The target was a SWIM-type domain-containing protein from Aphidomorpha, modelled with this sequence: MRISLNDIFMYAKCTSSSRNLIEGEQVINSNHIVLCGKIQIENNANTTTIKSLVIQSSNLSEKPHEITGQLLMKGNLIEIIDFVCTCKAGASECCKHVVAVLLHLNR

The starting design was a minibinder of 72 residues: QEYSYEDVKALAKEAEALGIDFDFNPETLKELANPPPSSGFSEATGRHYWRWAAEEIMEINRERAEIKRALQ

Co-folded model of the target and the binder:
Amino acid sequence: MRISLNDIFMYAKCTSSSRNLIEGEQVINSNHIVLCGKIQIENNANTTTIKSLVIQSSNLSEKPHEITGQLLMKGNLIEIIDFVCTCKAGASECCKHVVAVLLHLNR
Amino acid sequence: QEYSYEDVKALAKEAEALGIDFDFNPETLKELANPPPSSGFSEATGRHYWRWAAEEIMEINRERAEIKRALQ
């Protein structure tokens, strides 16, 4: 299962020069994603729940951020749905931790 | 409770029977246990990450097992 970079750009409302994308690439490239779980929902075979732990870059002694989101299979297309992170980033943009998880799912 | 890389791996294996595919980076977890000097991590911090990873997987596996039982 693999999402495209275009799907990520559309969802995160970003381009290759956006801060959240640049920092998200740094998060994944620094090996800060501890784990990523892909959970098939029993009563909705087209939906996969994603759960991930990502290291807090600014506070390494604290519990990792938890990321939860969903991927919906629509034939050959995958829709990114409701990714959230426990970090303090505002609701106006996807945070770097969410972007890092999405990039992980692209690779 | 102290957890090892092998404990995390075993929990991820149990998850497969529950229909869960955990993708974790064992190099990340090894680096957290033996952090390079430039990382900013202590060895004690690395062991907390093993515990947090194991606890996350256990929670997810428990929730999945409850859902499967409820759907019987």

At the binding site, the binder's strand formed backbone hydrogen bonds with target Cys36 and Lys38. Its third helix lay across a hydrophobic patch, made of target Val34, Leu35, Ile39, Leu53 and Ile55, and reached the target loop running from Leu60 to Pro64. All the structures and effects on binding described here were computational judgments of a predicted interface, and none was measured.

The first mutant combined F24I and E56D. Phe24, in the binder's strand, rested on target Leu35, while Glu56, in the third helix, lay against target Leu53 near the like charge of Glu66. The mutant was a poorer predicted binder. Ile24 only grazed target Val34 and Leu35, and Asp56 kept the same neighbours as the glutamate. Looser packing at position 24 may have contributed, but the comparison could not separate the two mutations.

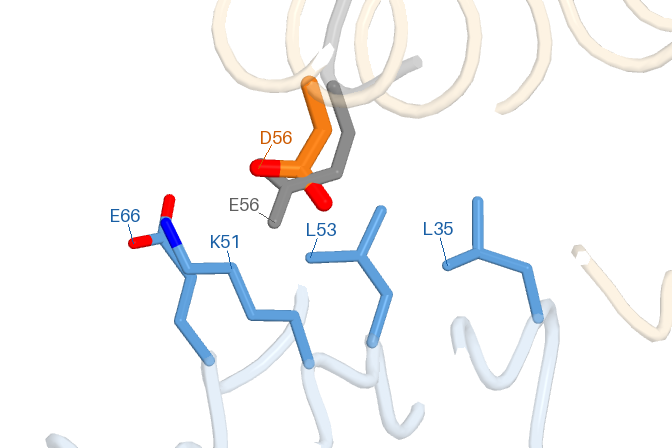
E56D near target Leu53 and Glu66, with the old side chain in gray, the new one in orange and target residues in blue. In every panel, a dashed line is a polar contact in that particular model; some don't hold up in repeat predictions, and the text doesn't count them.

Y49E and W52H replaced two aromatic residues in the third helix. Tyr49 touched target Val34, Ile55 and Pro64 and hydrogen-bonded to the backbone of Leu60 and Glu62, while Trp52 covered target Glu62, Lys63 and Pro64. Predicted affinity fell sharply, and the binder could no longer be placed reliably. Losing two large rings while bringing a charge to a hydrophobic surface probably removed an anchor.

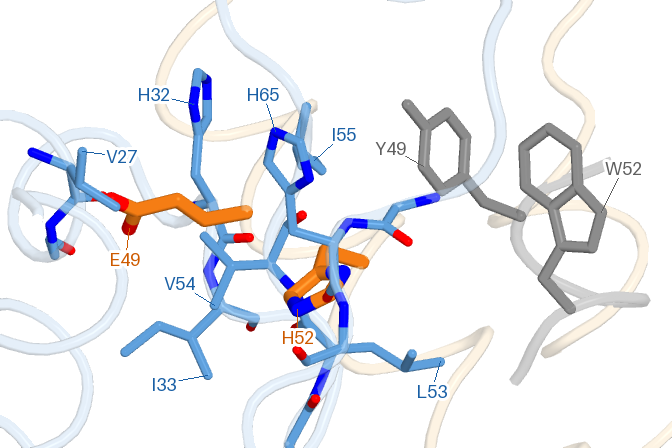
Y49E and W52H, laid onto the earlier design's pose, near target Leu53, Ile55 and Pro64.

E56D was then made alone, shortening the acidic side chain beside target Leu53 and Glu66. The modelled interface deteriorated. Asp56 still touched the leucine and still faced a negative charge, so the contacts did not explain the loss, although the result showed that this mutation was unfavorable even without F24I.

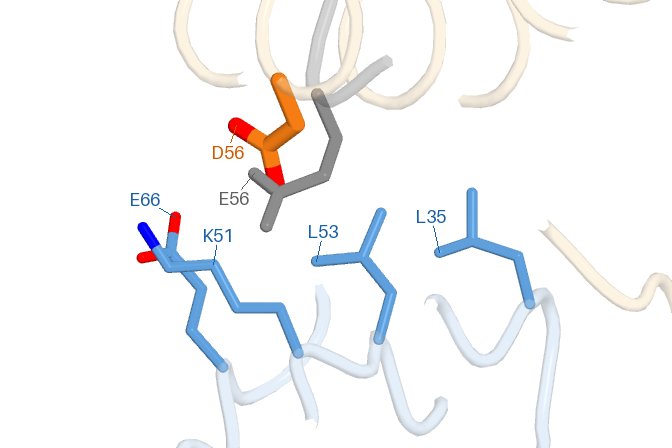
E56D among target Leu35, Lys51, Leu53 and Glu66.

The next mutant carried W52K and R64E. Trp52 lay on the target loop around Lys63, and Arg64, farther along the same helix, formed a salt bridge with target Glu42 and a hydrogen bond to the backbone of Gln40. The pair was predicted to be severely damaging and left the binder's position uncertain. Loss of the broad indole ring, repulsion between Glu64 and target Glu42, or both could have been responsible.

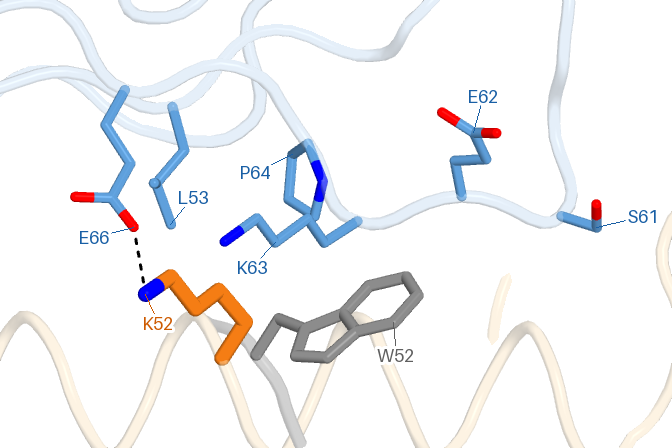
W52K beside target Glu62, Lys63 and Pro64.

D21G and Y49N altered Asp21, whose backbone paired with target Lys38, and Tyr49, which spanned the hydrophobic patch and the adjoining loop. Predicted affinity fell. Gly21 preserved the pairing, which needs no side chain, but Asn49 reached only target Ile55, and a new contact between binder Thr45 and target Leu60 did not compensate. The missing ring was a plausible cause, though glycine may also have loosened the strand.

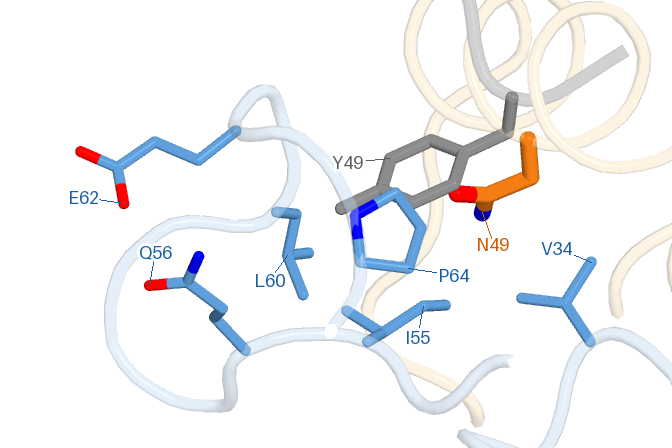
Y49N with target Val34, Ile55, Leu60 and Pro64.

T28L changed a threonine in the second helix that touched target Asn31 and hydrogen-bonded to its backbone. The modelled interface improved, and this mutant replaced the starting sequence as the best design so far. Leu28 settled against target Val34 and Ile55, suggesting that covering these nonpolar side chains was worth more than the polar contact surrendered.

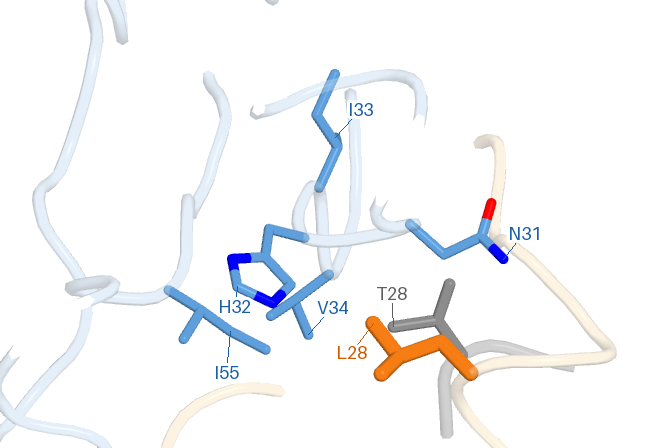
T28L near target Asn31, Val34 and Ile55.

On that background, I60V trimmed a third-helix residue that contacted target Ile39 and Lys51. The mutation was predicted to be tolerated, with no clear gain, and was not retained. Val60 kept only the contact with target Ile39, which implied that touching the lysine added little.

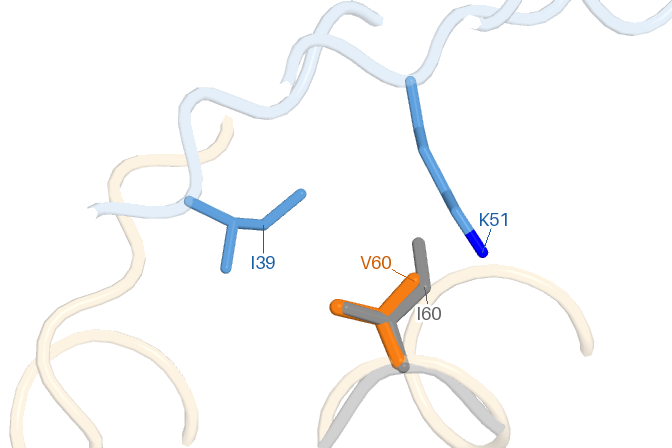
I60V beside target Ile39 and Lys51.

W52Y and A53Y placed tyrosines at adjacent helical positions. Trp52 covered target Glu62 through Pro64, whereas Ala53 just brushed target Val34, Leu35 and Leu53. This mutant was a far poorer predicted binder, with no dependable bound arrangement. A tyrosine may have been too bulky for the alanine's space, and the smaller ring at position 52 may have covered the loop less well.

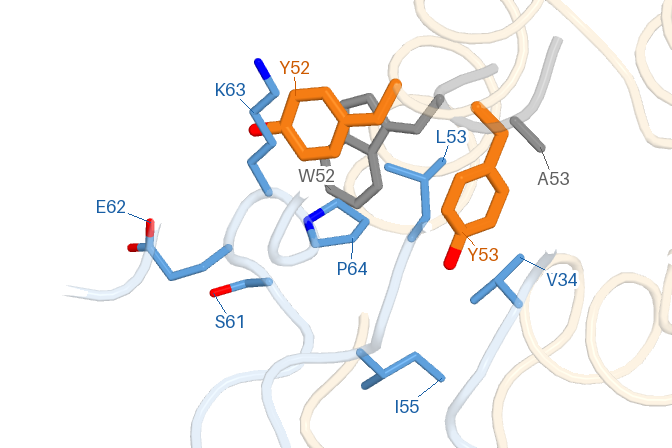
W52Y and A53Y with target Val34, Leu53, Lys63 and Pro64.

D23I was paired with I60Y. Asp23, in the strand, hydrogen-bonded to target His104 and to the backbone of Cys36, while Ile60 met target Ile39 and Lys51. Together the mutations were predicted to impair binding. Ile23 kept the backbone pairing but lost the bond to the histidine, and Tyr60 retained both neighbours. The lost bond offered the simplest explanation, although a cost from the larger ring could not be excluded.

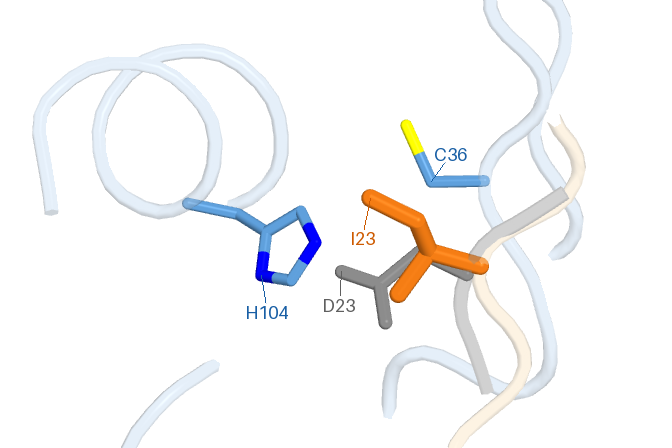
D23I beside target Cys36 and His104.

F41S and Y49M removed two rings from the same region. Phe41, in a binder loop, leaned on target Ile55 and Leu60, and Tyr49 supplemented its packing with a hydrogen bond to the backbone of that leucine. The modelled interface deteriorated. Ser41 made no lasting contact, while Met49 still touched target Val34, Ile55 and Pro64 but lacked the hydrogen bond. Either loss could have mattered.

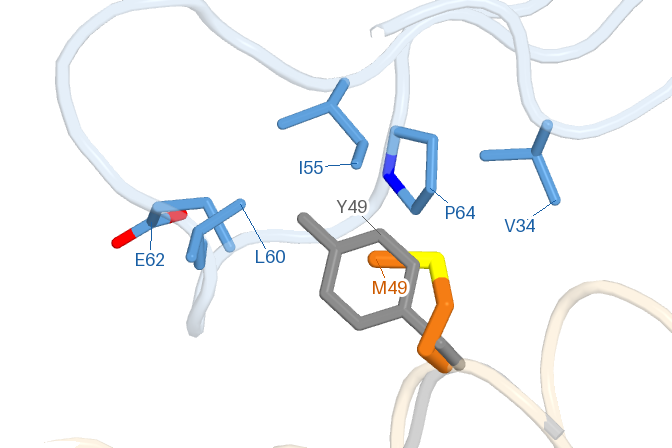
Y49M among target Val34, Ile55, Leu60 and Pro64.

Another mutant combined E27R and E56F. Glu27, in the second helix, had no stable partner on the target, and Glu56 lay on target Leu35 and Leu53 close to Glu66. Predicted affinity rose, and both mutations joined T28L in the best design so far. Arg27 merely skimmed target Asn31, but Phe56 spread across target Leu35, Lys51, Ser52, Leu53 and Glu66. Broader packing and relief of charge repulsion were likely reasons, although neither mutation was tested alone.

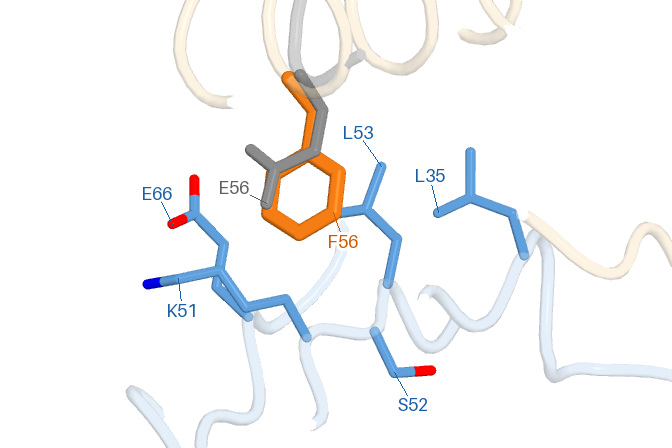
E56F with target Leu35, Lys51, Ser52, Leu53 and Glu66.

N25R and L28E introduced charges at Asn25, a loop residue hydrogen-bonded to target Asn31, and at Leu28, which covered target Val34 and Ile55. The combination was predicted to be damaging. Arg25 made only a glancing contact with target His104, and Glu28 had no persistent partner. The result was consistent with a preference for a compact polar residue at position 25 and a nonpolar one at 28.

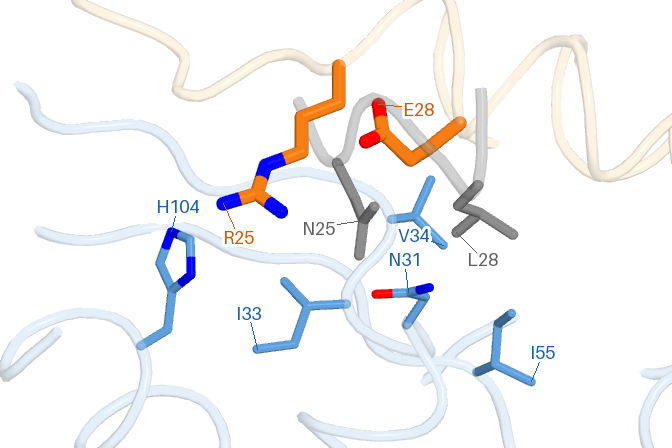
L28E and N25R near target Asn31, Val34, Ile55 and His104.

D23H and I57A changed the aspartate bonded to target His104 and a third-helix isoleucine resting on target Leu35. The result was a poorer predicted binder. His23 kept its backbone pairing with target Cys36 and touched His104 without a hydrogen bond, while Ala57 no longer made steady contact. A polar interaction and a hydrophobic one had thus disappeared together, and both may have contributed.

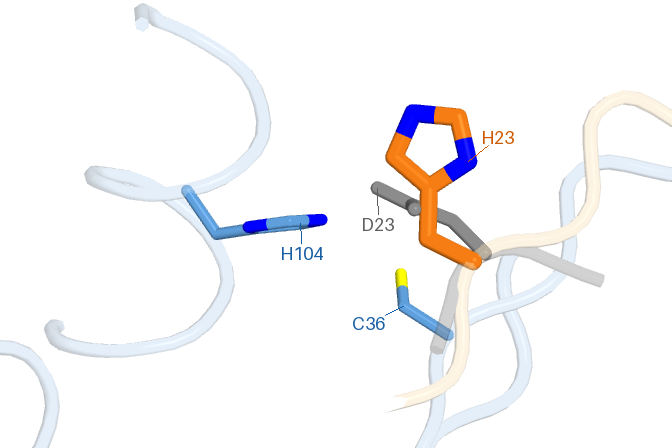
D23H next to target Cys36 and His104.

R27S and F56N revisited Arg27, at the fringe of target Asn31, and Phe56, which covered target Leu35, Leu53 and their neighbours. Predicted affinity fell. Ser27 had no regular contact, and Asn56 retained only target Leu53. The reduced packing supported the inference that this surface suited a large nonpolar side chain, though the effect of R27S remained unresolved.

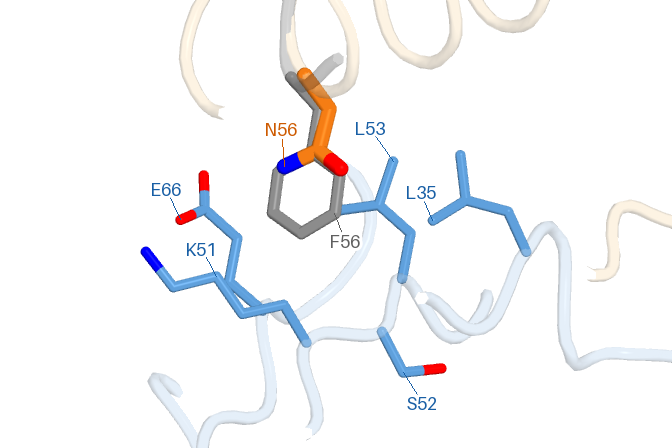
F56N among target Leu35, Lys51, Leu53 and Glu66.

F24L was combined with H48K. Phe24 sat against target Leu35, whereas His48, in the third helix, had no consistent contact with the target. The modelled interface improved greatly, making this the best design so far. Leu24 still met target Leu35, and Lys48 lightly touched target Ser61. Binder Phe41 lost its contact with target Ile55, but binder Asn25 gained hydrogen bonds to the backbone of target Asn31, Ile33 and Val34. Leucine may have let the end of the strand settle more closely. However, the bond to Val34 had also appeared in poorer mutants, and the gain could not be assigned to either mutation alone.

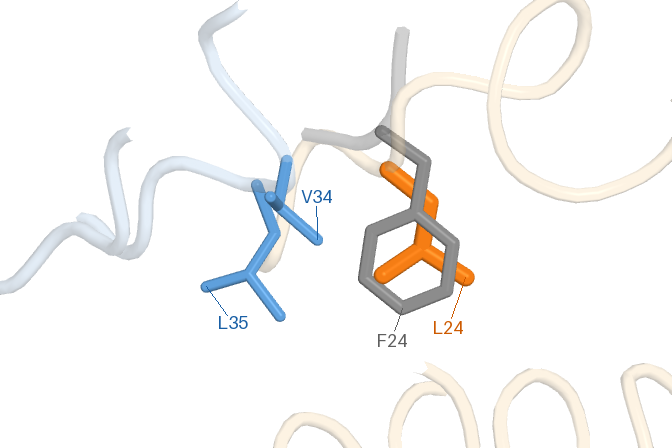
F24L beside target Val34 and Leu35.

R64V replaced an arginine that, in this background, lay against target Ile39. Predicted affinity was essentially unchanged, and the mutation was not carried forward. Val64 touched target Ile41, while binder Ile67 and Leu71 picked up contacts with target Ile41 and Asn43, respectively. This end of the helix apparently could exchange one set of contacts for another.

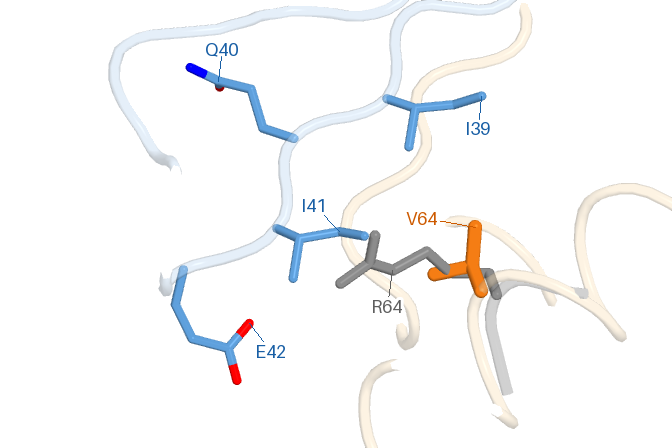
R64V near target Ile39, Gln40, Ile41 and Glu42.

The best design overall carried F24L, E27R, T28L, H48K and E56F, and was a far better predicted binder than the start, with a confidently modelled interface. Its sequence was: QEYSYEDVKALAKEAEALGIDFDLNPRLLKELANPPPSSGFSEATGRKYWRWAAEFIMEINRERAEIKRALQ

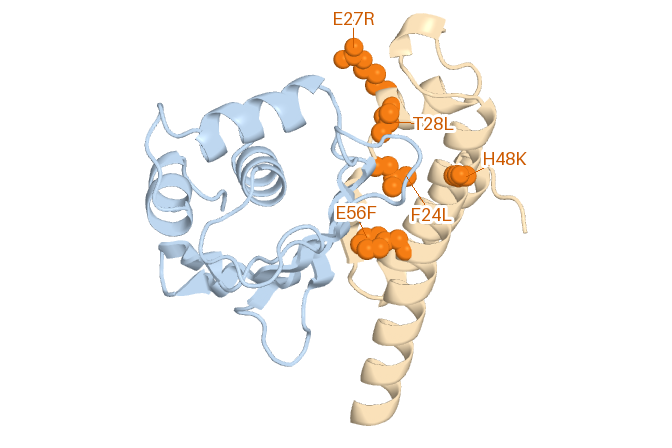
The final complex, with the target in pale blue, the binder in pale orange and the side chains that differ from the start as orange spheres.

Taken together, the predictions favored a binder whose residues 19 to 25 paired with the target backbone from Val34 to Gln40. Along that stretch, the preferred side chains were Asp23 for target His104, Leu24 for target Leu35 and Asn25 for target Asn31. They also favored nonpolar cover for the neighbouring patch, with Leu28 on target Val34 and Ile55, Phe56 across target Leu35 and Leu53, and Ile57 on target Leu35. The binder's aromatic Phe41, Tyr49 and Trp52 held the target loop from Leu60 to Pro64, with the tyrosine adding a hydrogen bond. Binder positions 60 and 64 were more permissive, each accepting valine.

Many of these preferences rested on paired mutations, with Leu28 the only gain isolated by itself. Within that limit, the predictions argued against replacing the binder's rings at 49 and 52, crowding position 53, placing an acid at 28, or using a short polar side chain at 56, particularly an acidic one beside target Glu66.